# Substitutions in a nanobody directed at an SRPBCC domain-containing protein

The target is an SRPBCC domain-containing protein from the Bacteroidota/Chlorobiota group.

Target sequence: MGSIRHILHINRNIEDVKSAILEKDHLISWYTNDITIKDIESNKMEFKFGDISATALITLDANIIEWKYVDSTFEMLIGNSLTFTLEEKENKTRVLAEQNGFDLESDMCANFNFSLGKYLESLRQYLQYGDKEGWGCEDYRS

Starting nanobody, numbered sequentially rather than by an antibody scheme: DVQLQESGGGLVQAGGSLRLSCAASGSILSFDTLGWWRQAPGKEREFVARIYLRQLIDLADSVKGRFTISIDSAENTLALQMNRLKPEDTAVYYCFAKNDNDYWGQGTQVTVSS

Computed backbone of the complex, before any changes:
Amino acid sequence: MGSIRHILHINRNIEDVKSAILEKDHLISWYTNDITIKDIESNKMEFKFGDISATALITLDANIIEWKYVDSTFEMLIGNSLTFTLEEKENKTRVLAEQNGFDLESDMCANFNFSLGKYLESLRQYLQYGDKEGWGCEDYRS
Amino acid sequence: DVQLQESGGGLVQAGGSLRLSCAASGSILSFDTLGWWRQAPGKEREFVARIYLRQLIDLADSVKGRFTISIDSAENTLALQMNRLKPEDTAVYYCFAKNDNDYWGQGTQVTVSS
Repeated sequence: MGSIRHILHINRNIEDVKSAILEKDHLISWYTNDITIKDIESNKMEFKFGDISATALITLDANIIEWKYVDSTFEMLIGNSLTFTLEEKENKTRVLAEQNGFDLESDMCANFNFSLGKYLESLRQYLQYGDKEGWGCEDYRS
Repeated sequence: DVQLQESGGGLVQAGGSLRLSCAASGSILSFDTLGWWRQAPGKEREFVARIYLRQLIDLADSVKGRFTISIDSAENTLALQMNRLKPEDTAVYYCFAKNDNDYWGQGTQVTVSS
């Protein structure tokens, strides 16, 4: 089992990048427009992409954001995480995105690798230019 | 429709403490994000402290270990406890709250003398 890893650089400060990854108001623009906060007393979000869904328990520790999956239509995600490690330098933010729990030789890993890369580029375009390319948005790239 | 009002600002000597409070006209628990920004004369407004999802605390590096952000649901307020204040902390401090919309308070002056 291994991790999918992507590094991207976003020409925005770390506070804006944190907001985009932690707040529904931003997530509906770059990730999916179908998000439910499961319980106002909890840090859980359900992300839906039509018949596909995942529910993540969200944590923040300094500049590390974790989406730990507690439910999903993809059973292999359950108990695994997507982690964003952020580093700011000169008003830009480096993002290391890591998603564990994959057989790196599998077609599933290859599919998730491409899909994660697409959504991370959507995040960068949203933050830098205001583009709304999330699933269910008008400019979504299917 | 939502109004935010800061209080607790003032003049304090370096090394001192202040507690800022932000009262909301609606339920403060209805917001996904609550926080404090500040603006010194001639400078851009800068991040100080923030709570995401009412649980996840983030602090600017310049205030870590000195400032504490909290929600007082009984008083319907957001608080910023500021300890070991420095002249560099002198600014107007703004309360911020967010759900589908962004809301800002009018600000409270904090002045730290050396």

All structures and binding outcomes here are computed predictions, not laboratory measurements.

## Round 1: D32L

The binder's Asp32, in CDR1, only grazes the target's Ile37. Replacing it with leucine is predicted to strengthen binding, and the variant becomes the current lead. Leu32 lightly touches target Ile37 and Ser42, while binder Arg54 gains a salt bridge to target Asp39. A nonpolar side chain probably suits the neighboring isoleucine better than a charged one.

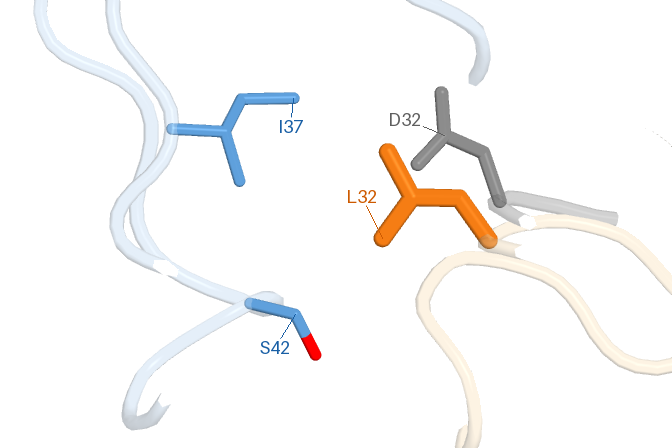
D32L near target Ile37 and Ser42, with the old side chain gray, the new one orange and target residues blue. In every panel, a dashed line is a polar contact in that particular model; some don't hold up in repeat predictions, and the text doesn't count them.

## Round 2: Y52L and L53D

In CDR2, Tyr52 lies against the target's Lys18, Ser19, Leu22, Glu23 and Leu60. Its neighbor Leu53 contacts target Asn43, Met45 and Ile58 and makes a backbone hydrogen bond with Ser42. The predicted effect of changing both is strongly negative. No reliable complex emerges; losing the ring and placing a charge among hydrophobic residues could each contribute.

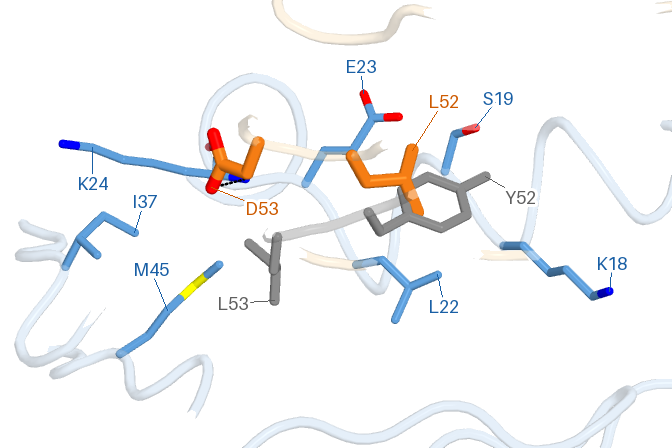
Y52L and L53D with target residues including Leu22, Glu23 and Met45.

## Round 3: R54A and Q55Y

Binder Arg54 engages target Asp39 through a salt bridge and a backbone hydrogen bond, while Gln55 rests on target Asn43. The pair of substitutions underperforms badly in silico, leaving the binding mode uncertain. Alanine cannot keep arginine's bonds, and tyrosine may be too bulky, but their effects cannot be separated.

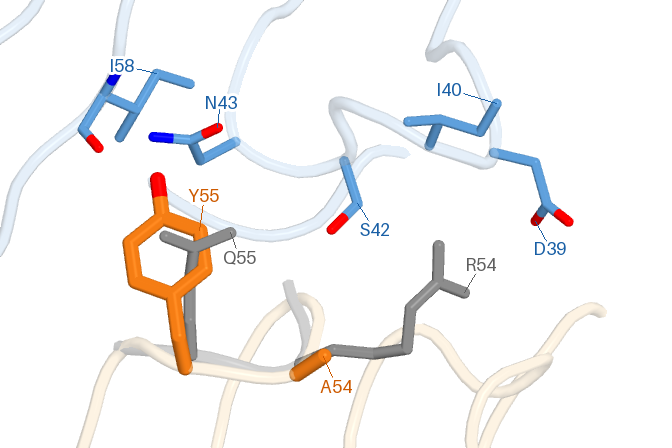
R54A and Q55Y laid onto the earlier pose, near target Asp39, Ile40 and Asn43.

## Round 4: Y52S and I57V

This round alters the binder's broadly contacting Tyr52 together with Ile57, which just brushes target Leu60. It is predicted to weaken binding greatly, and the nanobody cannot be placed reliably. Loss of the ring is the likelier cause, since Ile57 contributes little direct contact.

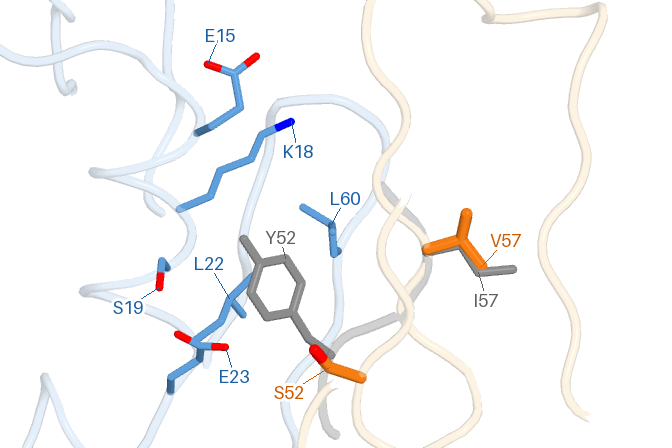
Y52S and I57V laid onto the earlier pose, near target Leu22, Glu23 and Leu60.

## Round 5: Y52Q and Q55H

Glutamine replaces the binder's Tyr52 beside target Leu22 and Leu60, and histidine replaces Gln55 beside target Asn43. Again the predicted effect is strongly negative, with no dependable docking. A flexible amide is probably a poor stand-in for the ring, although His55 may share the blame.

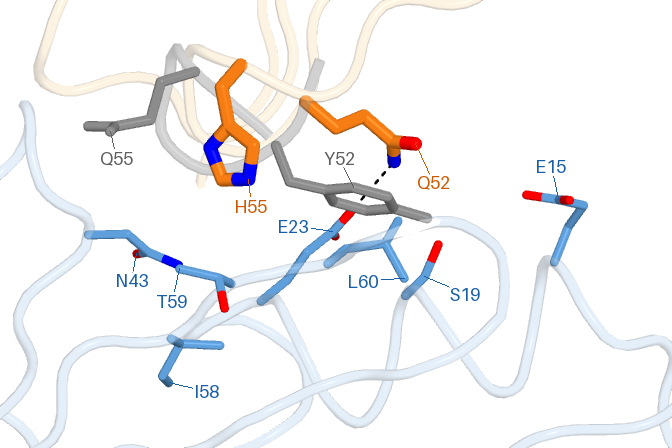
Y52Q and Q55H with target residues including Ser19, Glu23, Asn43 and Leu60.

## Round 6: Y52F and L53F

Phenylalanine replaces both Tyr52, by the target's Leu22 and Leu60, and Leu53, by its Met45 and Ile58. The variant outperforms the current lead in silico and takes its place.

Phe52 keeps target Leu22, Glu23 and Leu60 but leaves Lys18 and Ser19. Phe53 keeps target Asn43, Met45 and Ile58, without the Ser42 bond. Elsewhere, binder Arg54 trades target Asp39 for Ile40, Gln55 hydrogen-bonds to the target's Glu41 backbone, and Arg50 settles against target Glu15. The rings plausibly suit these largely hydrophobic surfaces, though neither can be credited alone.

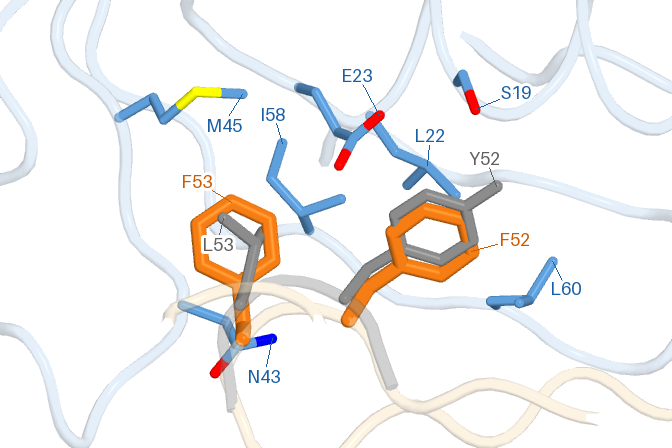
Y52F and L53F with target Leu22, Glu23, Asn43, Met45, Ile58 and Leu60.

## Round 7: F52L

The binder's Phe52 spans target Leu22, Glu23 and Leu60. Leucine here is predicted to weaken binding sharply. It no longer reaches Leu60, and binder Arg50 and Lys98 lose packing against target Glu15 and Glu23, respectively. A new contact between binder Leu32 and target Ile40 does not compensate. This single substitution suggests that position 52 needs a ring's reach as well as hydrophobicity.

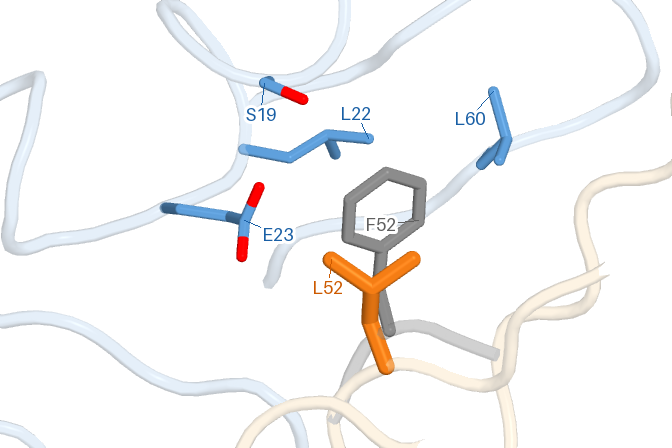
F52L with target Ser19, Leu22, Glu23 and Leu60.

## Round 8: R54Q

Binder Arg54 now lies along target Ile40 and hydrogen-bonds to its backbone. Glutamine has a positive predicted effect and joins the current lead. Gln54 lacks that bond but nestles against both Ile40 and Glu41 of the target. With the Asp39 salt bridge already gone, a shorter, neutral side chain may simply fit better.

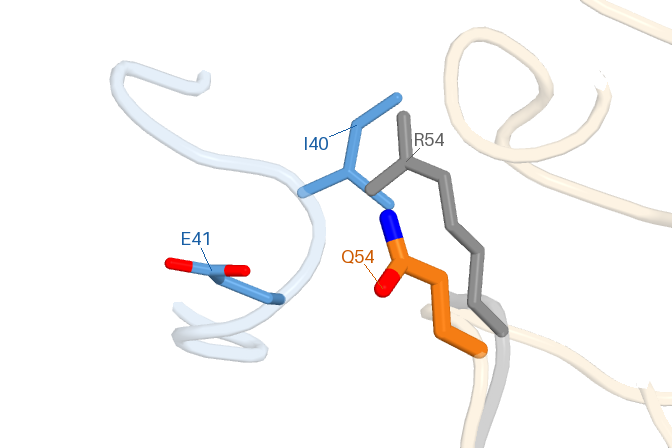
R54Q with target Ile40 and Glu41.

## Round 9: L32S and D58P

In the current lead, Leu32 contacts target Glu23 and Ile37, while Asp58 touches target Lys18 and Leu60 and forms a salt bridge with the lysine. The variant underperforms by a wide margin in silico, and its placement is unresolved. Serine offers less packing surface, while proline removes the charge and may distort the backbone.

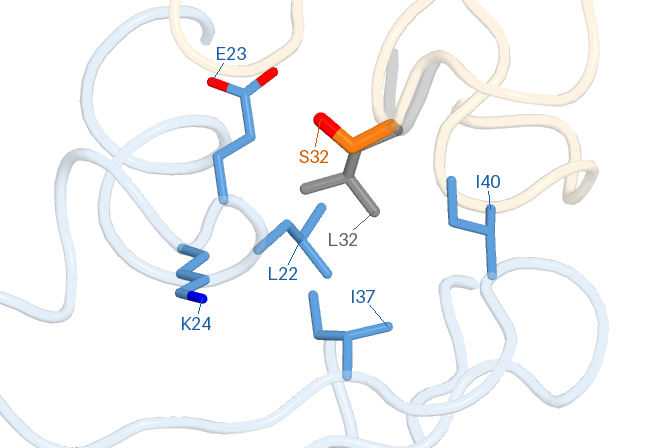
L32S laid onto the earlier pose, near target Glu23, Ile37 and Ile40.

## Round 10: R50K and L56K

Binder Arg50 leans on target Glu15 and hydrogen-bonds to its backbone and to Ser19. Binder Leu56 covers target Ile58, Thr59 and Leu60. Two lysines are predicted to weaken binding severely, and no trustworthy complex forms. Lysine may fail to reproduce arginine's bonding geometry at 50, and it brings charge to a mostly nonpolar patch at 56.

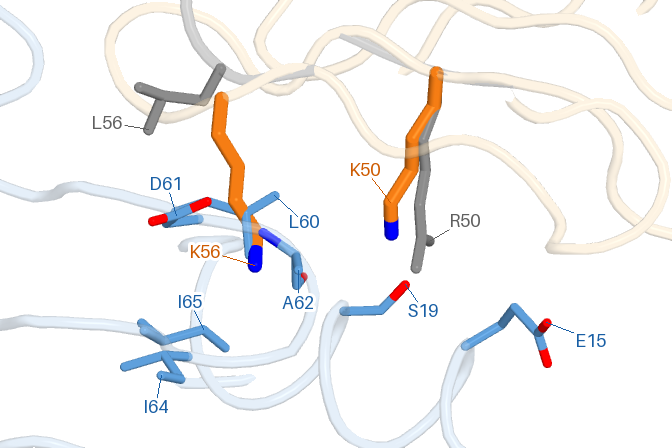
R50K and L56K laid onto the earlier pose, near target Glu15, Ser19 and Leu60.

## Round 11: L32F and F53M

Binder Leu32 touches target Glu23 and Ile37, and Phe53 now sits among target Ile37, Ile40, Asn43, Met45 and Ile58. The predicted effect is negative, though less drastically than in the preceding round. Phe32 retains only Ile37, Met53 loses Ile37 and Met45, and binder Lys98 loses its hydrogen bond to target His26. Both replacements are hydrophobic, so shape probably matters too.

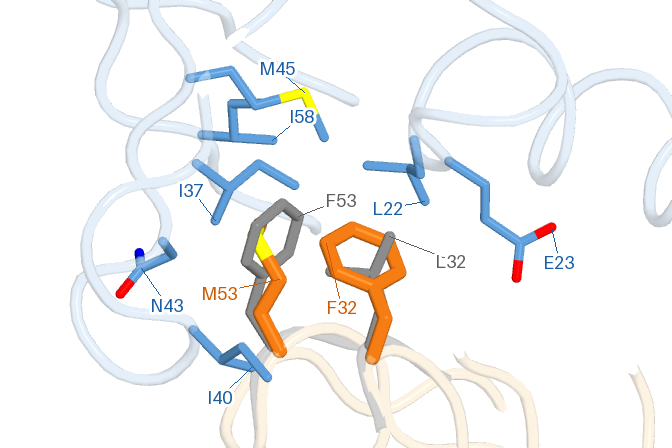
L32F and F53M with target Glu23, Ile37, Ile40, Met45 and Ile58.

## Round 12: L29A and R50Y

Leu29, in CDR1, makes glancing contact with target Ile40, whereas Arg50 bonds to target Glu15 and Ser19. This combination falls far short of the current lead in silico and yields no credible binding mode. Disruption of arginine's hydrogen bonds is a plausible cause, although Leu29 might also support its own loop.

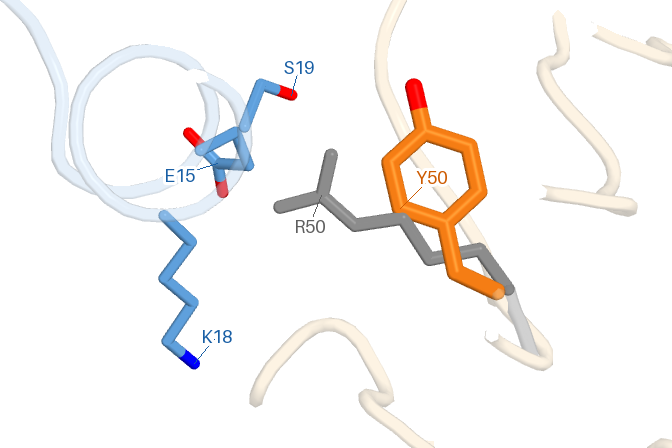
R50Y laid onto the earlier pose, near target Glu15, Lys18 and Ser19.

## Round 13: F53I

The binder's Phe53 occupies the patch around target Ile37, Ile40, Met45 and Ile58. Isoleucine alone is predicted to weaken binding greatly, leaving the complex ill-defined. Being smaller and branched near the backbone, it probably cannot cover the same surface.

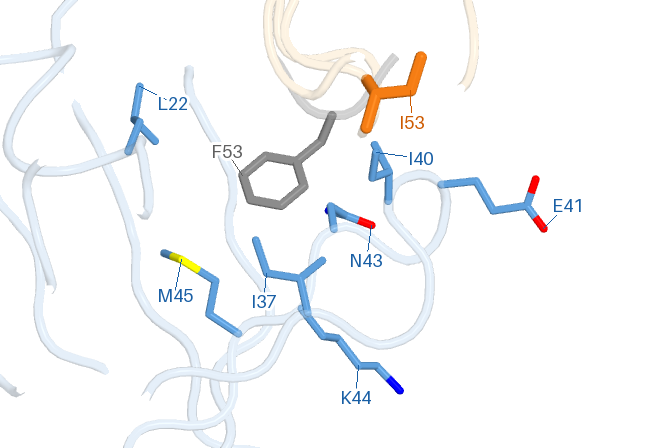
F53I laid onto the earlier pose, near target Ile37, Ile40, Asn43 and Met45.

## Round 14: F53L and Q55R

Binder Phe53 returns from a ring to leucine in that same patch, and arginine replaces Gln55, which hydrogen-bonds to target Asn43 and the Glu41 backbone. The predicted effect is large and negative, with no convincing placement. Leucine was tolerated in earlier designs, so the longer, charged Arg55 may add to any loss of packing.

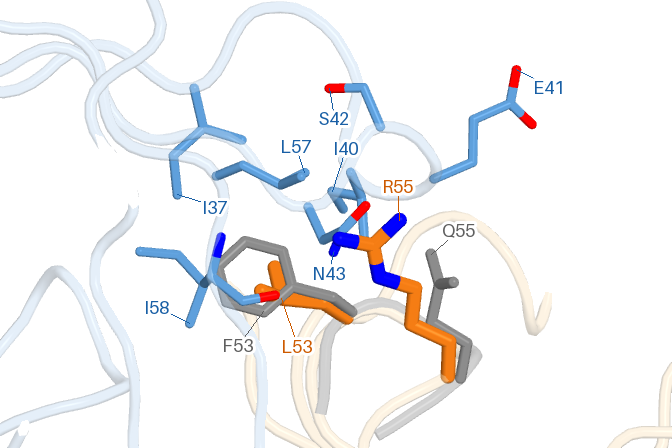
F53L and Q55R laid onto the earlier pose, near target Ile40, Glu41, Asn43 and Ile58.

## Round 15: L32K

Binder Leu32 lies between target Glu23 and Ile37. With lysine here, the design underperforms heavily in silico. Rather than pairing with Glu23, Lys32 merely skims target Ser19. Binder Phe53 and Gln54 both lose target Ile40, and Phe53 also loses Ile58, suggesting that the substitution unsettles CDR2 as well.

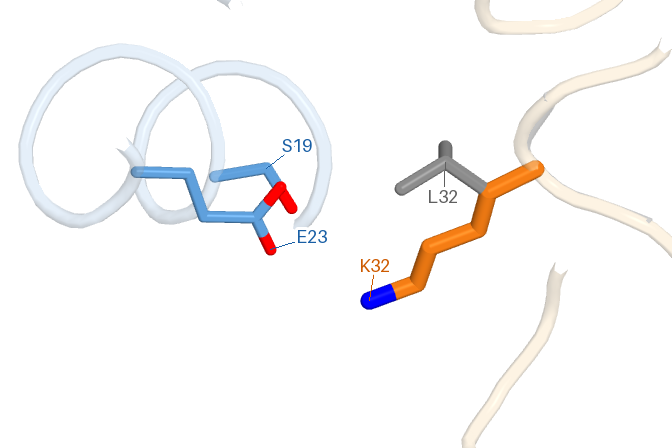
L32K with the old binder laid onto the new pose, near target Ser19 and Glu23.

## Round 16: R50N and Q55N

Asparagine shortens the binder's Arg50, bonded to target Glu15 and Ser19, and Gln55, bonded to target Glu41 and Asn43. This is predicted to weaken binding substantially. Asn50 makes no persistent contact with the target, and Asn55 keeps only the hydrogen bond to Asn43. Both appear too short to reach all their former partners.

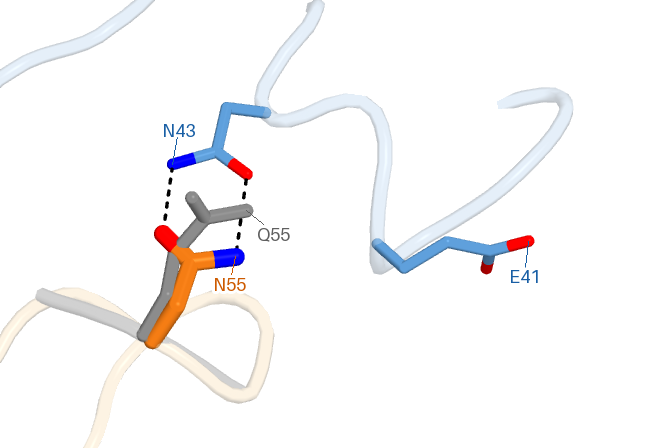
Q55N with target Glu41 and Asn43.

## Round 17: L32H and L56I

These substitutions replace binder Leu32, against target Glu23 and Ile37, and Leu56, against target Ile58, Thr59 and Leu60. The predicted effect is strongly negative, and the docking is uncertain. Histidine adds polarity and isoleucine shifts a branch point, but without dependable contacts the cause remains open.

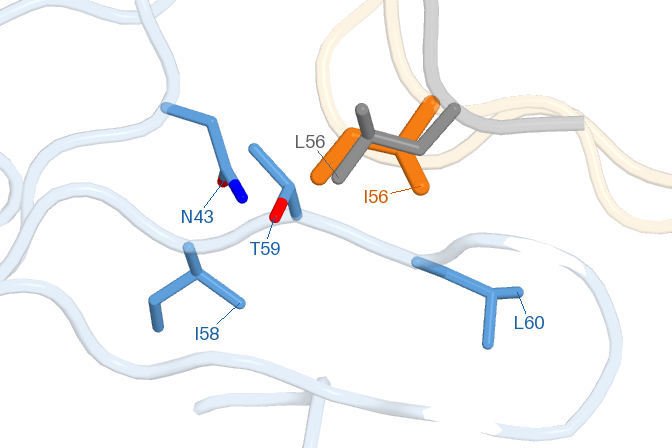
L56I with target Asn43, Ile58, Thr59 and Leu60.

## Round 18: F53L and Q54N

Both substitutions shrink binder side chains: Phe53 in its hydrophobic patch, and Gln54 against target Ile40 and Glu41. The variant underperforms greatly in silico. Leu53 retains only target Asn43 and Met45, and Asn54 makes faint contact with its former partners. Binder Leu32 also loses target Glu23, and Lys98 its bond to target His26, consistent with a generally looser fit.

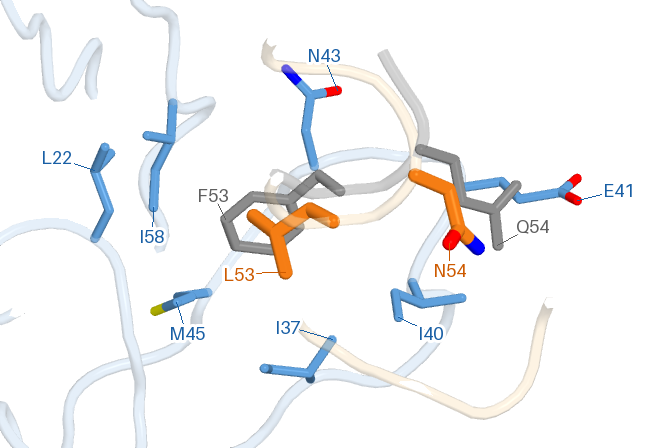
F53L and Q54N with target Ile37, Ile40, Glu41, Asn43, Met45 and Ile58.

## The resulting design

The best design is that of round 8, carrying D32L, Y52F, L53F and R54Q. It far outperforms the starting nanobody in silico, and its interface is modeled with confidence.

Final sequence: DVQLQESGGGLVQAGGSLRLSCAASGSILSFLTLGWWRQAPGKEREFVARIFFQQLIDLADSVKGRFTISIDSAENTLALQMNRLKPEDTAVYYCFAKNDNDYWGQGTQVTVSS

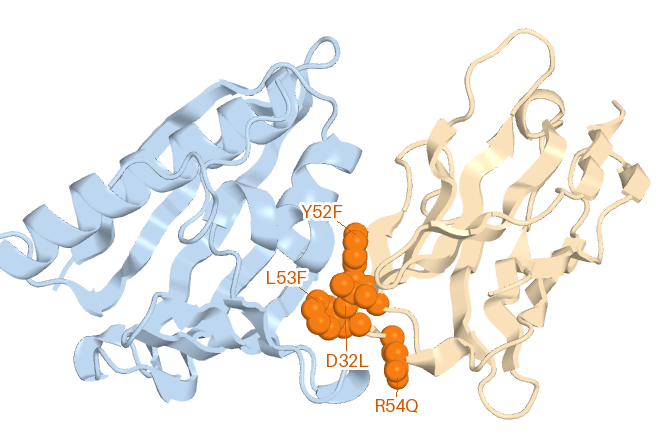
The whole final complex, with the target pale blue, the binder pale orange and side chains that differ from the start as orange spheres.

## What this target wants from a binder

The predictions favor a hydrophobic center built on CDR2. Binder position 52 prefers an aromatic ring spanning target Leu22, Glu23 and Leu60, and position 53 a phenylalanine among target Ile37, Ile40, Met45 and Ile58. Leucine at 32 and glutamine at 54 each improve predicted binding on their own.

Around this center, the favored design keeps Leu56 against target Ile58 through Leu60, Arg50 bonded to target Glu15 and Ser19, Gln55 bonded to target Glu41 and Asn43, and Asp58 paired with target Lys18. These positions were changed only in combinations, so their individual needs are less certain. Other binder contacts were never varied: Thr33 bonds to target Glu23, framework Phe47 rests on target Glu15, and Lys98 in CDR3 forms salt bridges with target Glu23 and Asp25.

The predictions argue most directly against leucine at 52, isoleucine at 53 and lysine at 32. More tentatively, they disfavor adding charge to the hydrophobic patches or shortening the polar side chains at 50 and 55.